The starting design was a 112-residue nanobody, modelled against a helix and the nearby loops of a DUF7742 domain-containing protein from Rhodobacterales.

Target sequence: MRPVQLADLEIAARVVAAQPAPARRAMVKLLCDQADMADIYRLGCGLAHPKFGTGTLMSAAMKHPQPVKPATSEPAFLTSLALLCAHLGGITPVDM

Starting nanobody: EVQLVESGGGLVQAGGSLRLSCVASGIKLYNSFSAWYRQPPGNERDWVATIYGDDIFYADSVKGRFTVSRDNAKNTLYLQMNSLEPEDTATYYCWDFFEAIWGQGTLVTVSS

Folding the sequences together gives this model.
């Protein structure tokens, strides 16, 4: 995927936090994989991926259902942000 | 091409039941990461339920009334809706996380 910026993390963490807690790790991996596929696609043909965006984490996350209401709790957002950062840093989270 | 097609919507009286279907083509729904959403008239699209593997999660407003199930042989996700209320009136959508696609929706109208 293209370099991750703070705005990418905020948008992706909201999408991840909207998922039930047991599905959040899978959602983190999925968003990152979709951003990677879109980046490879863009590098190969110069176009945005029709499903997964432009190769940024934000553009992949924006393809998913956005929360209808603000995030229901700050802990859910913070936990989701931590899962994203751990995944991107290659760190296995302890007790997350 | 991957497609999701919802069906089973219609008009029902309050207290009634309906079963919605989401038929997938181009993908297999076993090990699915999928969801039901609904859009009430003039409102935002709301989360109803998520299926992830064998686990199913529900919005508080539908718990105990709605049940999600999957038939792998028919490649179909179901939403059984019981004890329907006028507030359940919406267009119901199937969503697949892996393919990032929506179905076309099916309209459910609950009359008082």
């Amino acid at each position: 995927m293209r370099p991750v910026q703070l705005a990418d993390l905020e948008i992706a963490a909201r999408v991840v936090a909207a998922q039930p807690a047991p599905a959040r790790r899978a959602m983190v991996k999925l968003l990152c994989d979709q951003a990677d596929m879109a980046d490879i696609y863009r590098l190969g043909c110069g176009l945005a991926h029709p499903k997964f965006g432009t190769g940024t984490l934000m553009s992949a996350a924006m393809k998913h259902p956005q929360p209808v209401k603000p995030a229901t709790s700050e802990p859910a957002f913070l936990t989701s942000l931590a899962l994203l950062c751990a995944h991107l840093g290659g760190i296995t989270p302890v007790d997350m | 091409e991957v497609q999701l097609v919802e069906s089973g919507g219609g008009l029902v009286q309050a207290g009634g039941s309906l079963r919605l279907s989401c038929v997938a083509s181009g993908i297999k729904l076993y090990n699915s990461f999928s969801a039901w959403y609904r859009q009430p008239p003039g409102n935002e699209r709301d989360w109803v339920a998520t299926i992830y593997g064998d686990d199913i999660f529900y919005a508080d407003s539908v718990k105990g009334r709605f049940t999600v199930s999957r038939d792998n042989a028919k490649n179909t996700l179901y939403l059984q809706m019981n004890s329907l209320e006028p507030e359940d009136t919406a267009t119901y959508y199937c969503w697949d996380f892996f393919e990032a696609i929506w179905g076309q929706g099916t309209l459910v109208t609950v009359s008082s």

All structures were predicted, and every binding outcome was computed from them rather than measured. Numbering is sequential along each chain and follows no antibody scheme.

On the target's helix, binder Phe33 in CDR1 covered Ala23, Met27 and Leu30. Thr50, Tyr52 and Phe57 in CDR2 lined the target from Pro20 to Ala26, while Phe97 and Phe98 in CDR3 made backbone hydrogen bonds to target Gln34. Also in CDR3, Trp95, Glu99 and Ala100 reached the target's loops. From the framework, Tyr37 and Trp102 rested on target Pro65, and Glu44 on target Val68.

Round 1 combined the binder mutations T50R, F97V and F98L. Thr50 had touched target Pro20, Phe97 target Gln19, Met27 and His64, and Phe98 target Leu30. As I read the prediction, this was a large loss for binding. No reliable pose emerged, and no single mutation could be blamed.

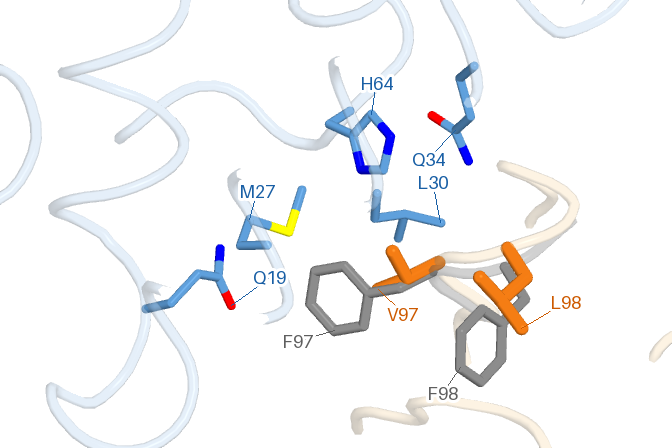
F97V and F98L laid onto the earlier pose near target Gln19, Met27, Leu30 and His64, with old side chains gray, new ones orange and target residues blue. These views use one predicted model apiece and draw its polar contacts as dashes; the discussion ignores those that don't recur across predictions.

Round 2 tried Y52R, F97Y and F98L, altering the same phenylalanines and the tyrosine that lay on target Ala23 and Ala26. It was flagged as probably far looser than the working design. Its placement was uncertain; arginine may have suited those nonpolar alanines poorly, but was not tested alone.

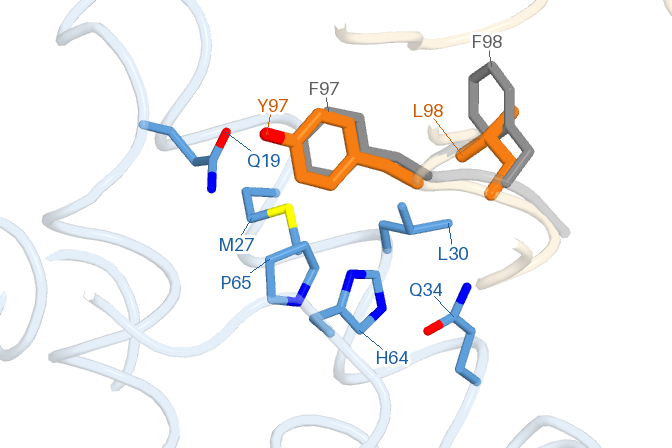
F97Y and F98L laid onto the earlier pose near target Gln19, Met27, Leu30 and His64.

Round 3 made Y52D, F57Y and F98M, replacing rings that met, respectively, the target's two alanines, its Pro20 and Pro22, and its Leu30. Following these mutations, the complex showed severely impaired predicted binding. The model left no dependable contacts from which to separate their effects.

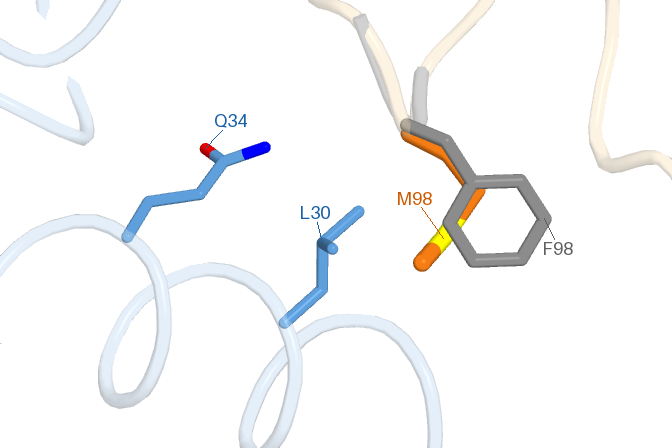
F98M laid onto the earlier pose near target Leu30 and Gln34.

Round 4 brought F33N, T50P and W95G. Phe33 had covered the helix, Thr50 target Pro20, and Trp95 target His64 and Pro65. Against the working design, predicted binding was judged far worse. The binder found no clear seat, plausibly because two large nonpolar surfaces vanished while proline constrained the backbone.

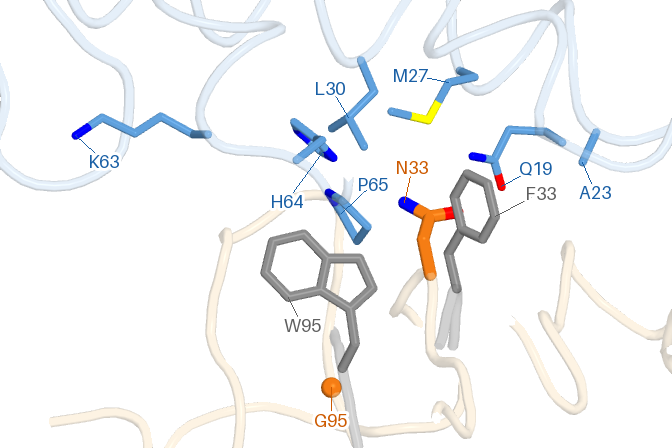
F33N and W95G laid onto the earlier pose near target Ala23, Met27, His64 and Pro65.

Round 5 made one mutation, E99T, where glutamate had formed a salt bridge with target Lys51. The computed outcome was a steep decline. The pose became uncertain, suggesting that the charge pair helped hold the binder in place.

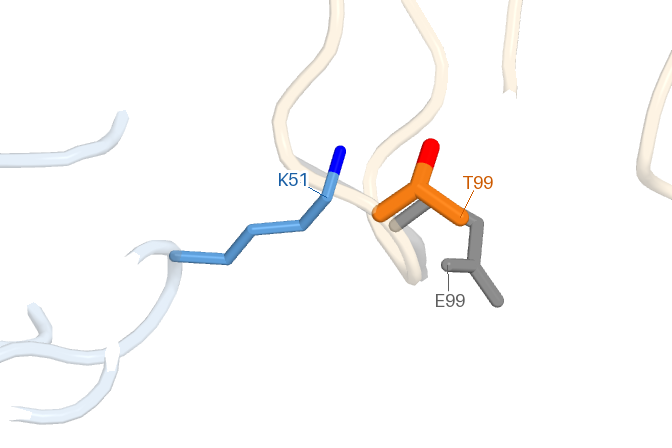
E99T beside target Lys51.

Round 6 assessed Y52N, at the tyrosine over target Ala23 and Ala26. The binder was predicted to underperform the working design by a wide margin. No trustworthy pose remained; asparagine was probably too short and polar to cover the alanines' methyl groups.

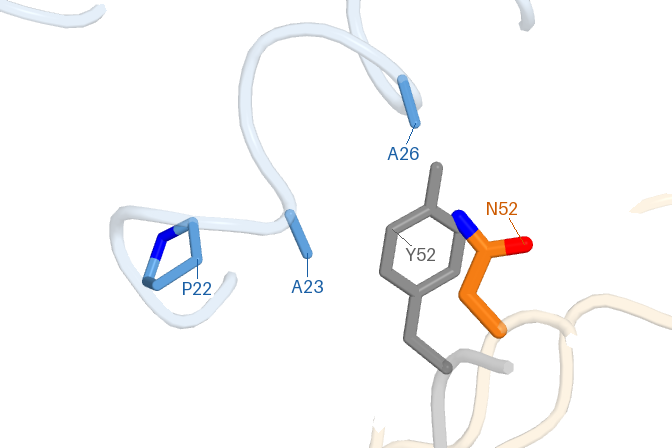
Y52N beside target Pro22, Ala23 and Ala26.

Round 7 combined T50L, F97L and E99R, at contacts with target Pro20, the patch around Met27, and Lys51. To my eye, the prediction was a heavy loss. New contacts could not be assigned. Arginine might have repelled the lysine, though the other mutations could also have contributed.

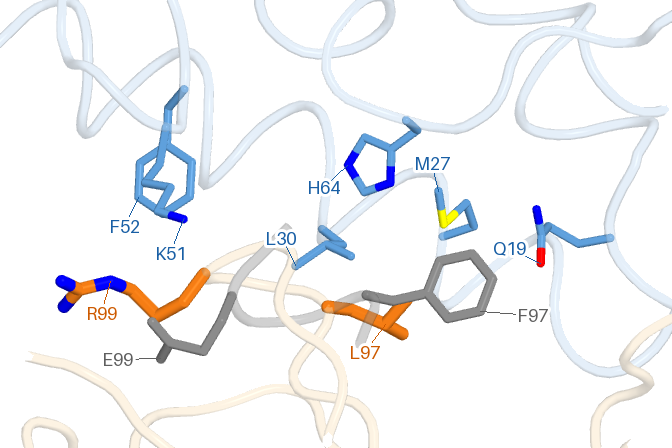
F97L and E99R near target Met27, Lys51, Phe52 and His64.

Round 8 introduced F33A, F57V and F98I, where aromatic rings had met the target's helix and Pro20. The variant was flagged as likely to be much looser in prediction. It had no settled pose, perhaps because the smaller side chains together left too much surface uncovered.

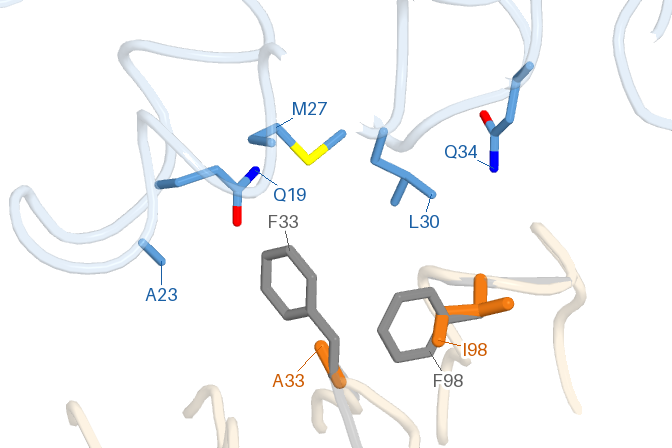
F33A and F98I laid onto the earlier pose near target Ala23, Met27 and Leu30.

Round 9 tried F57N, F97L and A100I. Phe57 had met target Pro20 and Pro22, Phe97 the Met27 patch, and Ala100 target Phe52. Afterwards, modelled binding was greatly impaired. Without a reliable pose, lost packing could not be distinguished from crowding.

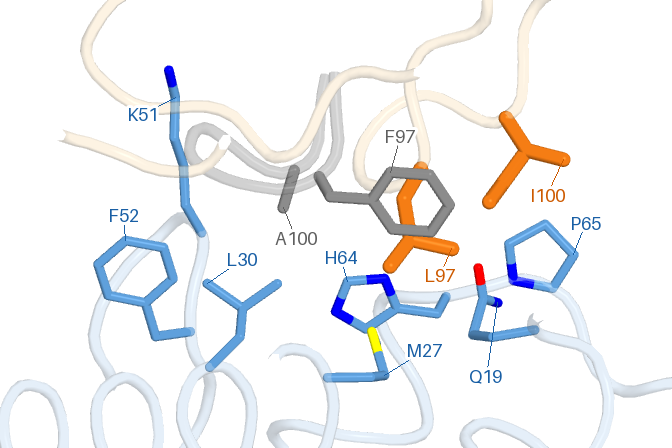
F97L and A100I near target Gln19, Met27, Phe52 and His64.

Round 10 made F98Y, adding a hydroxyl to the residue that lay on target Leu30 and bonded to Gln34. Its predicted binding was judged better, and it became the working design. Tyrosine kept both interactions, so the contacts did not explain the gain.

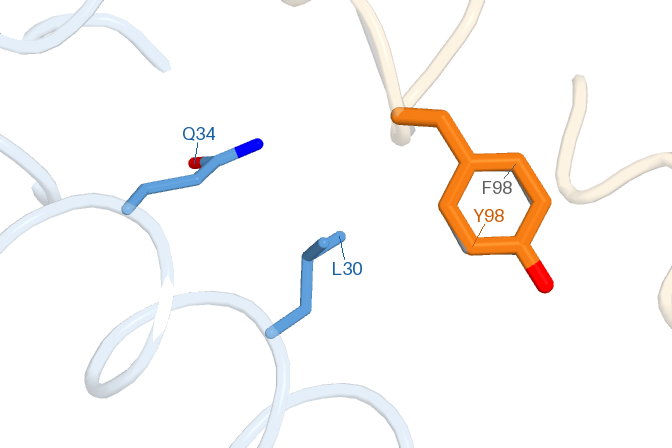
F98Y beside target Leu30 and Gln34.

Round 11 repeated E99T, now alongside Tyr98, again replacing the partner of target Lys51. The computed outcome was a decline, and Glu99 stayed. Threonine only grazed target Lys51 and Phe52, consistent with a short, neutral side chain being unable to replace the salt bridge.

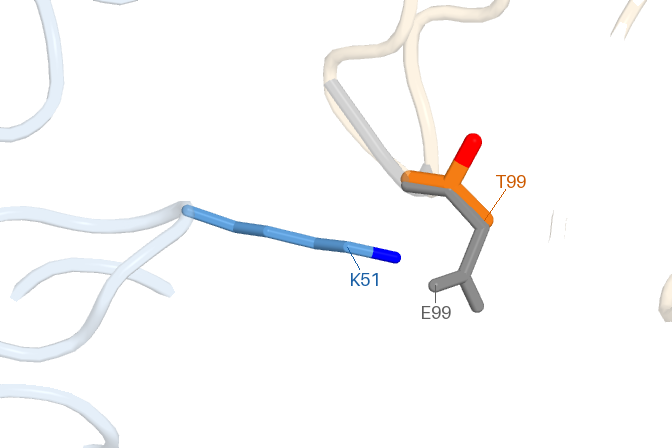
E99T beside target Lys51.

Round 12 reassessed Y52N, with Tyr52 now resting on target Ala26 alone. The binder was predicted to fall far short of the working design. Its pose was again unresolved, reinforcing the inference that this site needed nonpolar cover.

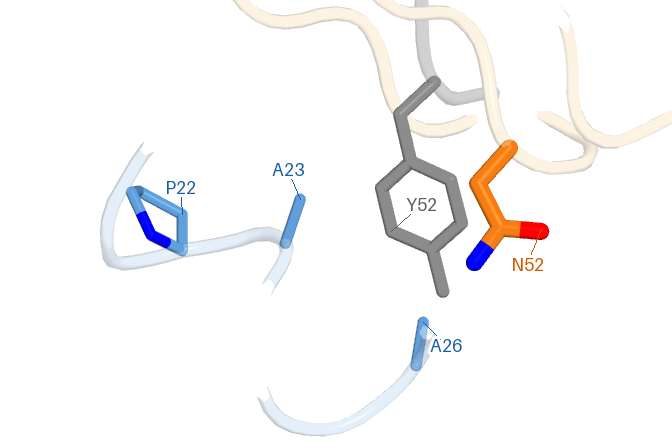
Y52N beside target Pro22, Ala23 and Ala26.

Round 13 tried Y52L at that same contact with target Ala26. The way I saw it, this was a predicted gain, and it was carried forward. Leucine reached both Ala23 and Ala26, while binder Tyr37 and Thr50 gained hydrogen bonds to target Gln19. A compact hydrophobic side chain probably fitted the alanines better, letting its neighbours settle.

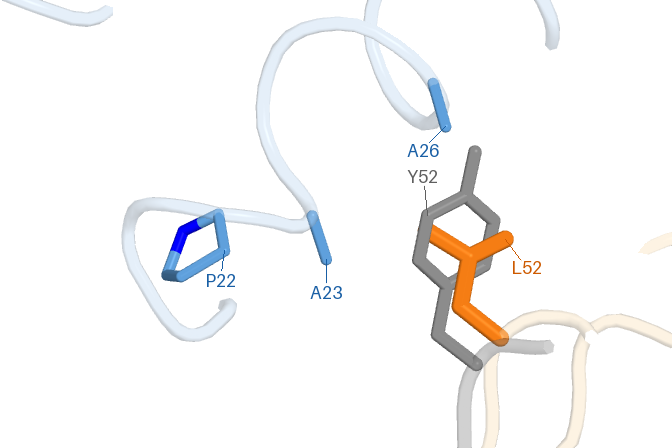
Y52L beside target Pro22, Ala23 and Ala26.

Round 14 made F97Y, where phenylalanine now touched target Gln19, Met27 and Leu30. It was flagged as probably looser in the model and was dropped. Tyrosine met Gln19, Met27 and His64, kept the backbone bond to Gln34, and hydrogen-bonded to Gln19. However, binder Tyr37 and Thr50 lost their bonds to Gln19, and Thr50 left target Pro20. The hydroxyl seemed to displace more than it supplied.

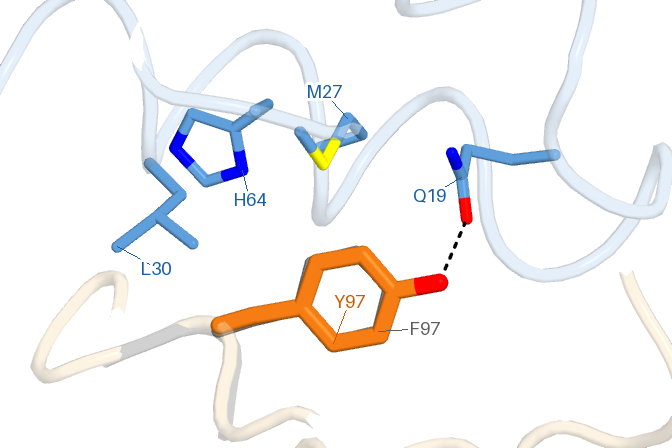
F97Y among target Gln19, Met27, Leu30 and His64.

Round 15 combined S34L, F57Y and W95F. Binder Ser34 had no steady target contact, Phe57 lay on target Pro20 and Pro22, and Trp95 on target His64 and Pro65. Following these mutations, predicted binding improved, and all three joined the working design. The new rings kept the same partners, and Leu34 likewise made no steady contact. The contacts therefore left the gain unexplained, and no one mutation could take the credit.

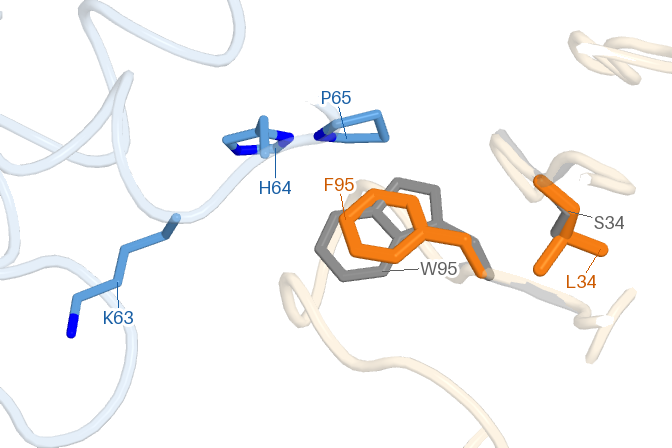
W95F and S34L, with target Lys63, His64 and Pro65.

Round 16 tried Y98M at the contact with target Leu30 and Gln34. Its computed binding was judged about equivalent, so Tyr98 stayed. Methionine preserved the packing and the backbone bond, suggesting that a ring was not essential here.

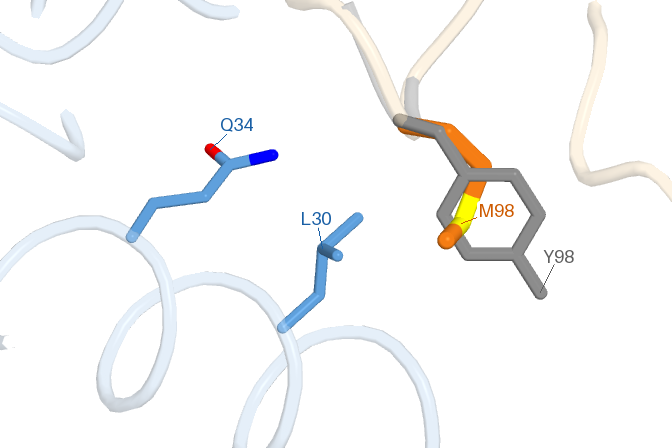
Y98M beside target Leu30 and Gln34.

Round 17 made F33Y, Y57R and F95I. Phe33 had covered target Ala23, Ala26, Met27 and Leu30, Tyr57 target Pro20 and Pro22, and Phe95 target His64 and Pro65. The predicted outcome was a sharp decline. No credible pose emerged; a hydroxyl on the nonpolar helix face and the loss of rings against prolines were both possible causes.

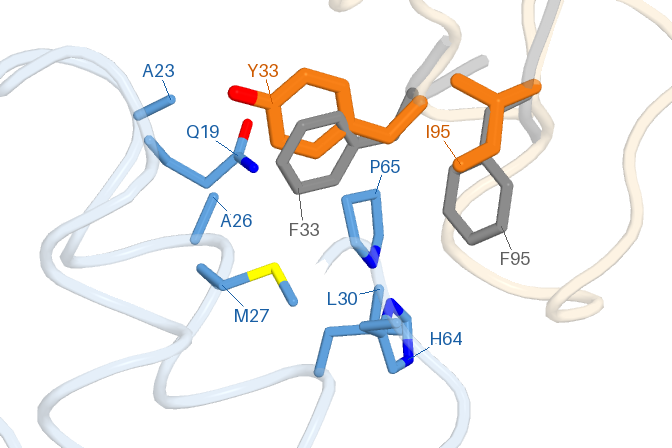
F33Y and F95I laid onto the earlier pose near target Ala23, Met27, His64 and Pro65.

Round 18 assessed E99W at the salt bridge to target Lys51. The binder was predicted to underperform the working design, and the mutation was set aside. Tryptophan lay against the lysine, but that packing apparently could not make up for the missing charge.

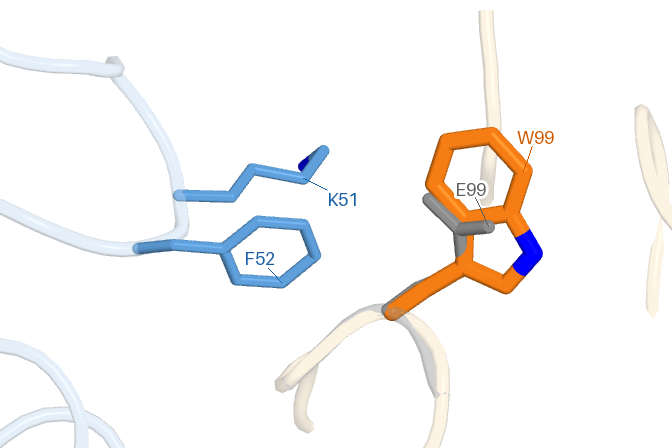
E99W beside target Lys51 and Phe52.

The best design overall carried S34L, Y52L, F57Y, W95F and F98Y. Its interface was modelled with confidence, and its predicted binding was far better than that of the starting design.

Final nanobody: EVQLVESGGGLVQAGGSLRLSCVASGIKLYNSFLAWYRQPPGNERDWVATILGDDIYYADSVKGRFTVSRDNAKNTLYLQMNSLEPEDTATYYCFDFYEAIWGQGTLVTVSS

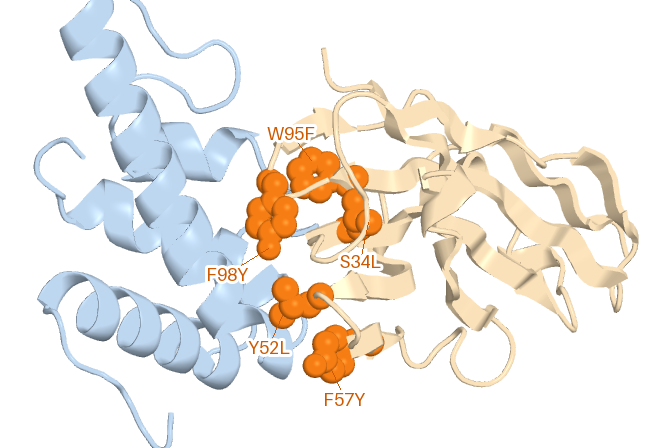
The whole final complex, with the target pale blue, the binder pale orange and the mutated side chains as orange spheres.

The predictions favored nonpolar cover along the target's helix: binder Phe33 across its face, a compact Leu52 over the alanines, and Phe97 against target Met27. Binder position 98 accepted tyrosine or methionine on target Leu30, with the backbones of 97 and 98 bonding to target Gln34. Around this core, they favored rings at 57 and 95 against the target's prolines, although neither position was varied alone, along with Tyr37 bonded to target Gln19 and an acidic Glu99 opposite target Lys51.

They weighed against a small polar residue at 52, a hydroxyl at 97 and giving up the negative charge at 99. Every combination that put a charge at 52 or removed several interface rings also fared badly in prediction, though individual blame remained uncertain.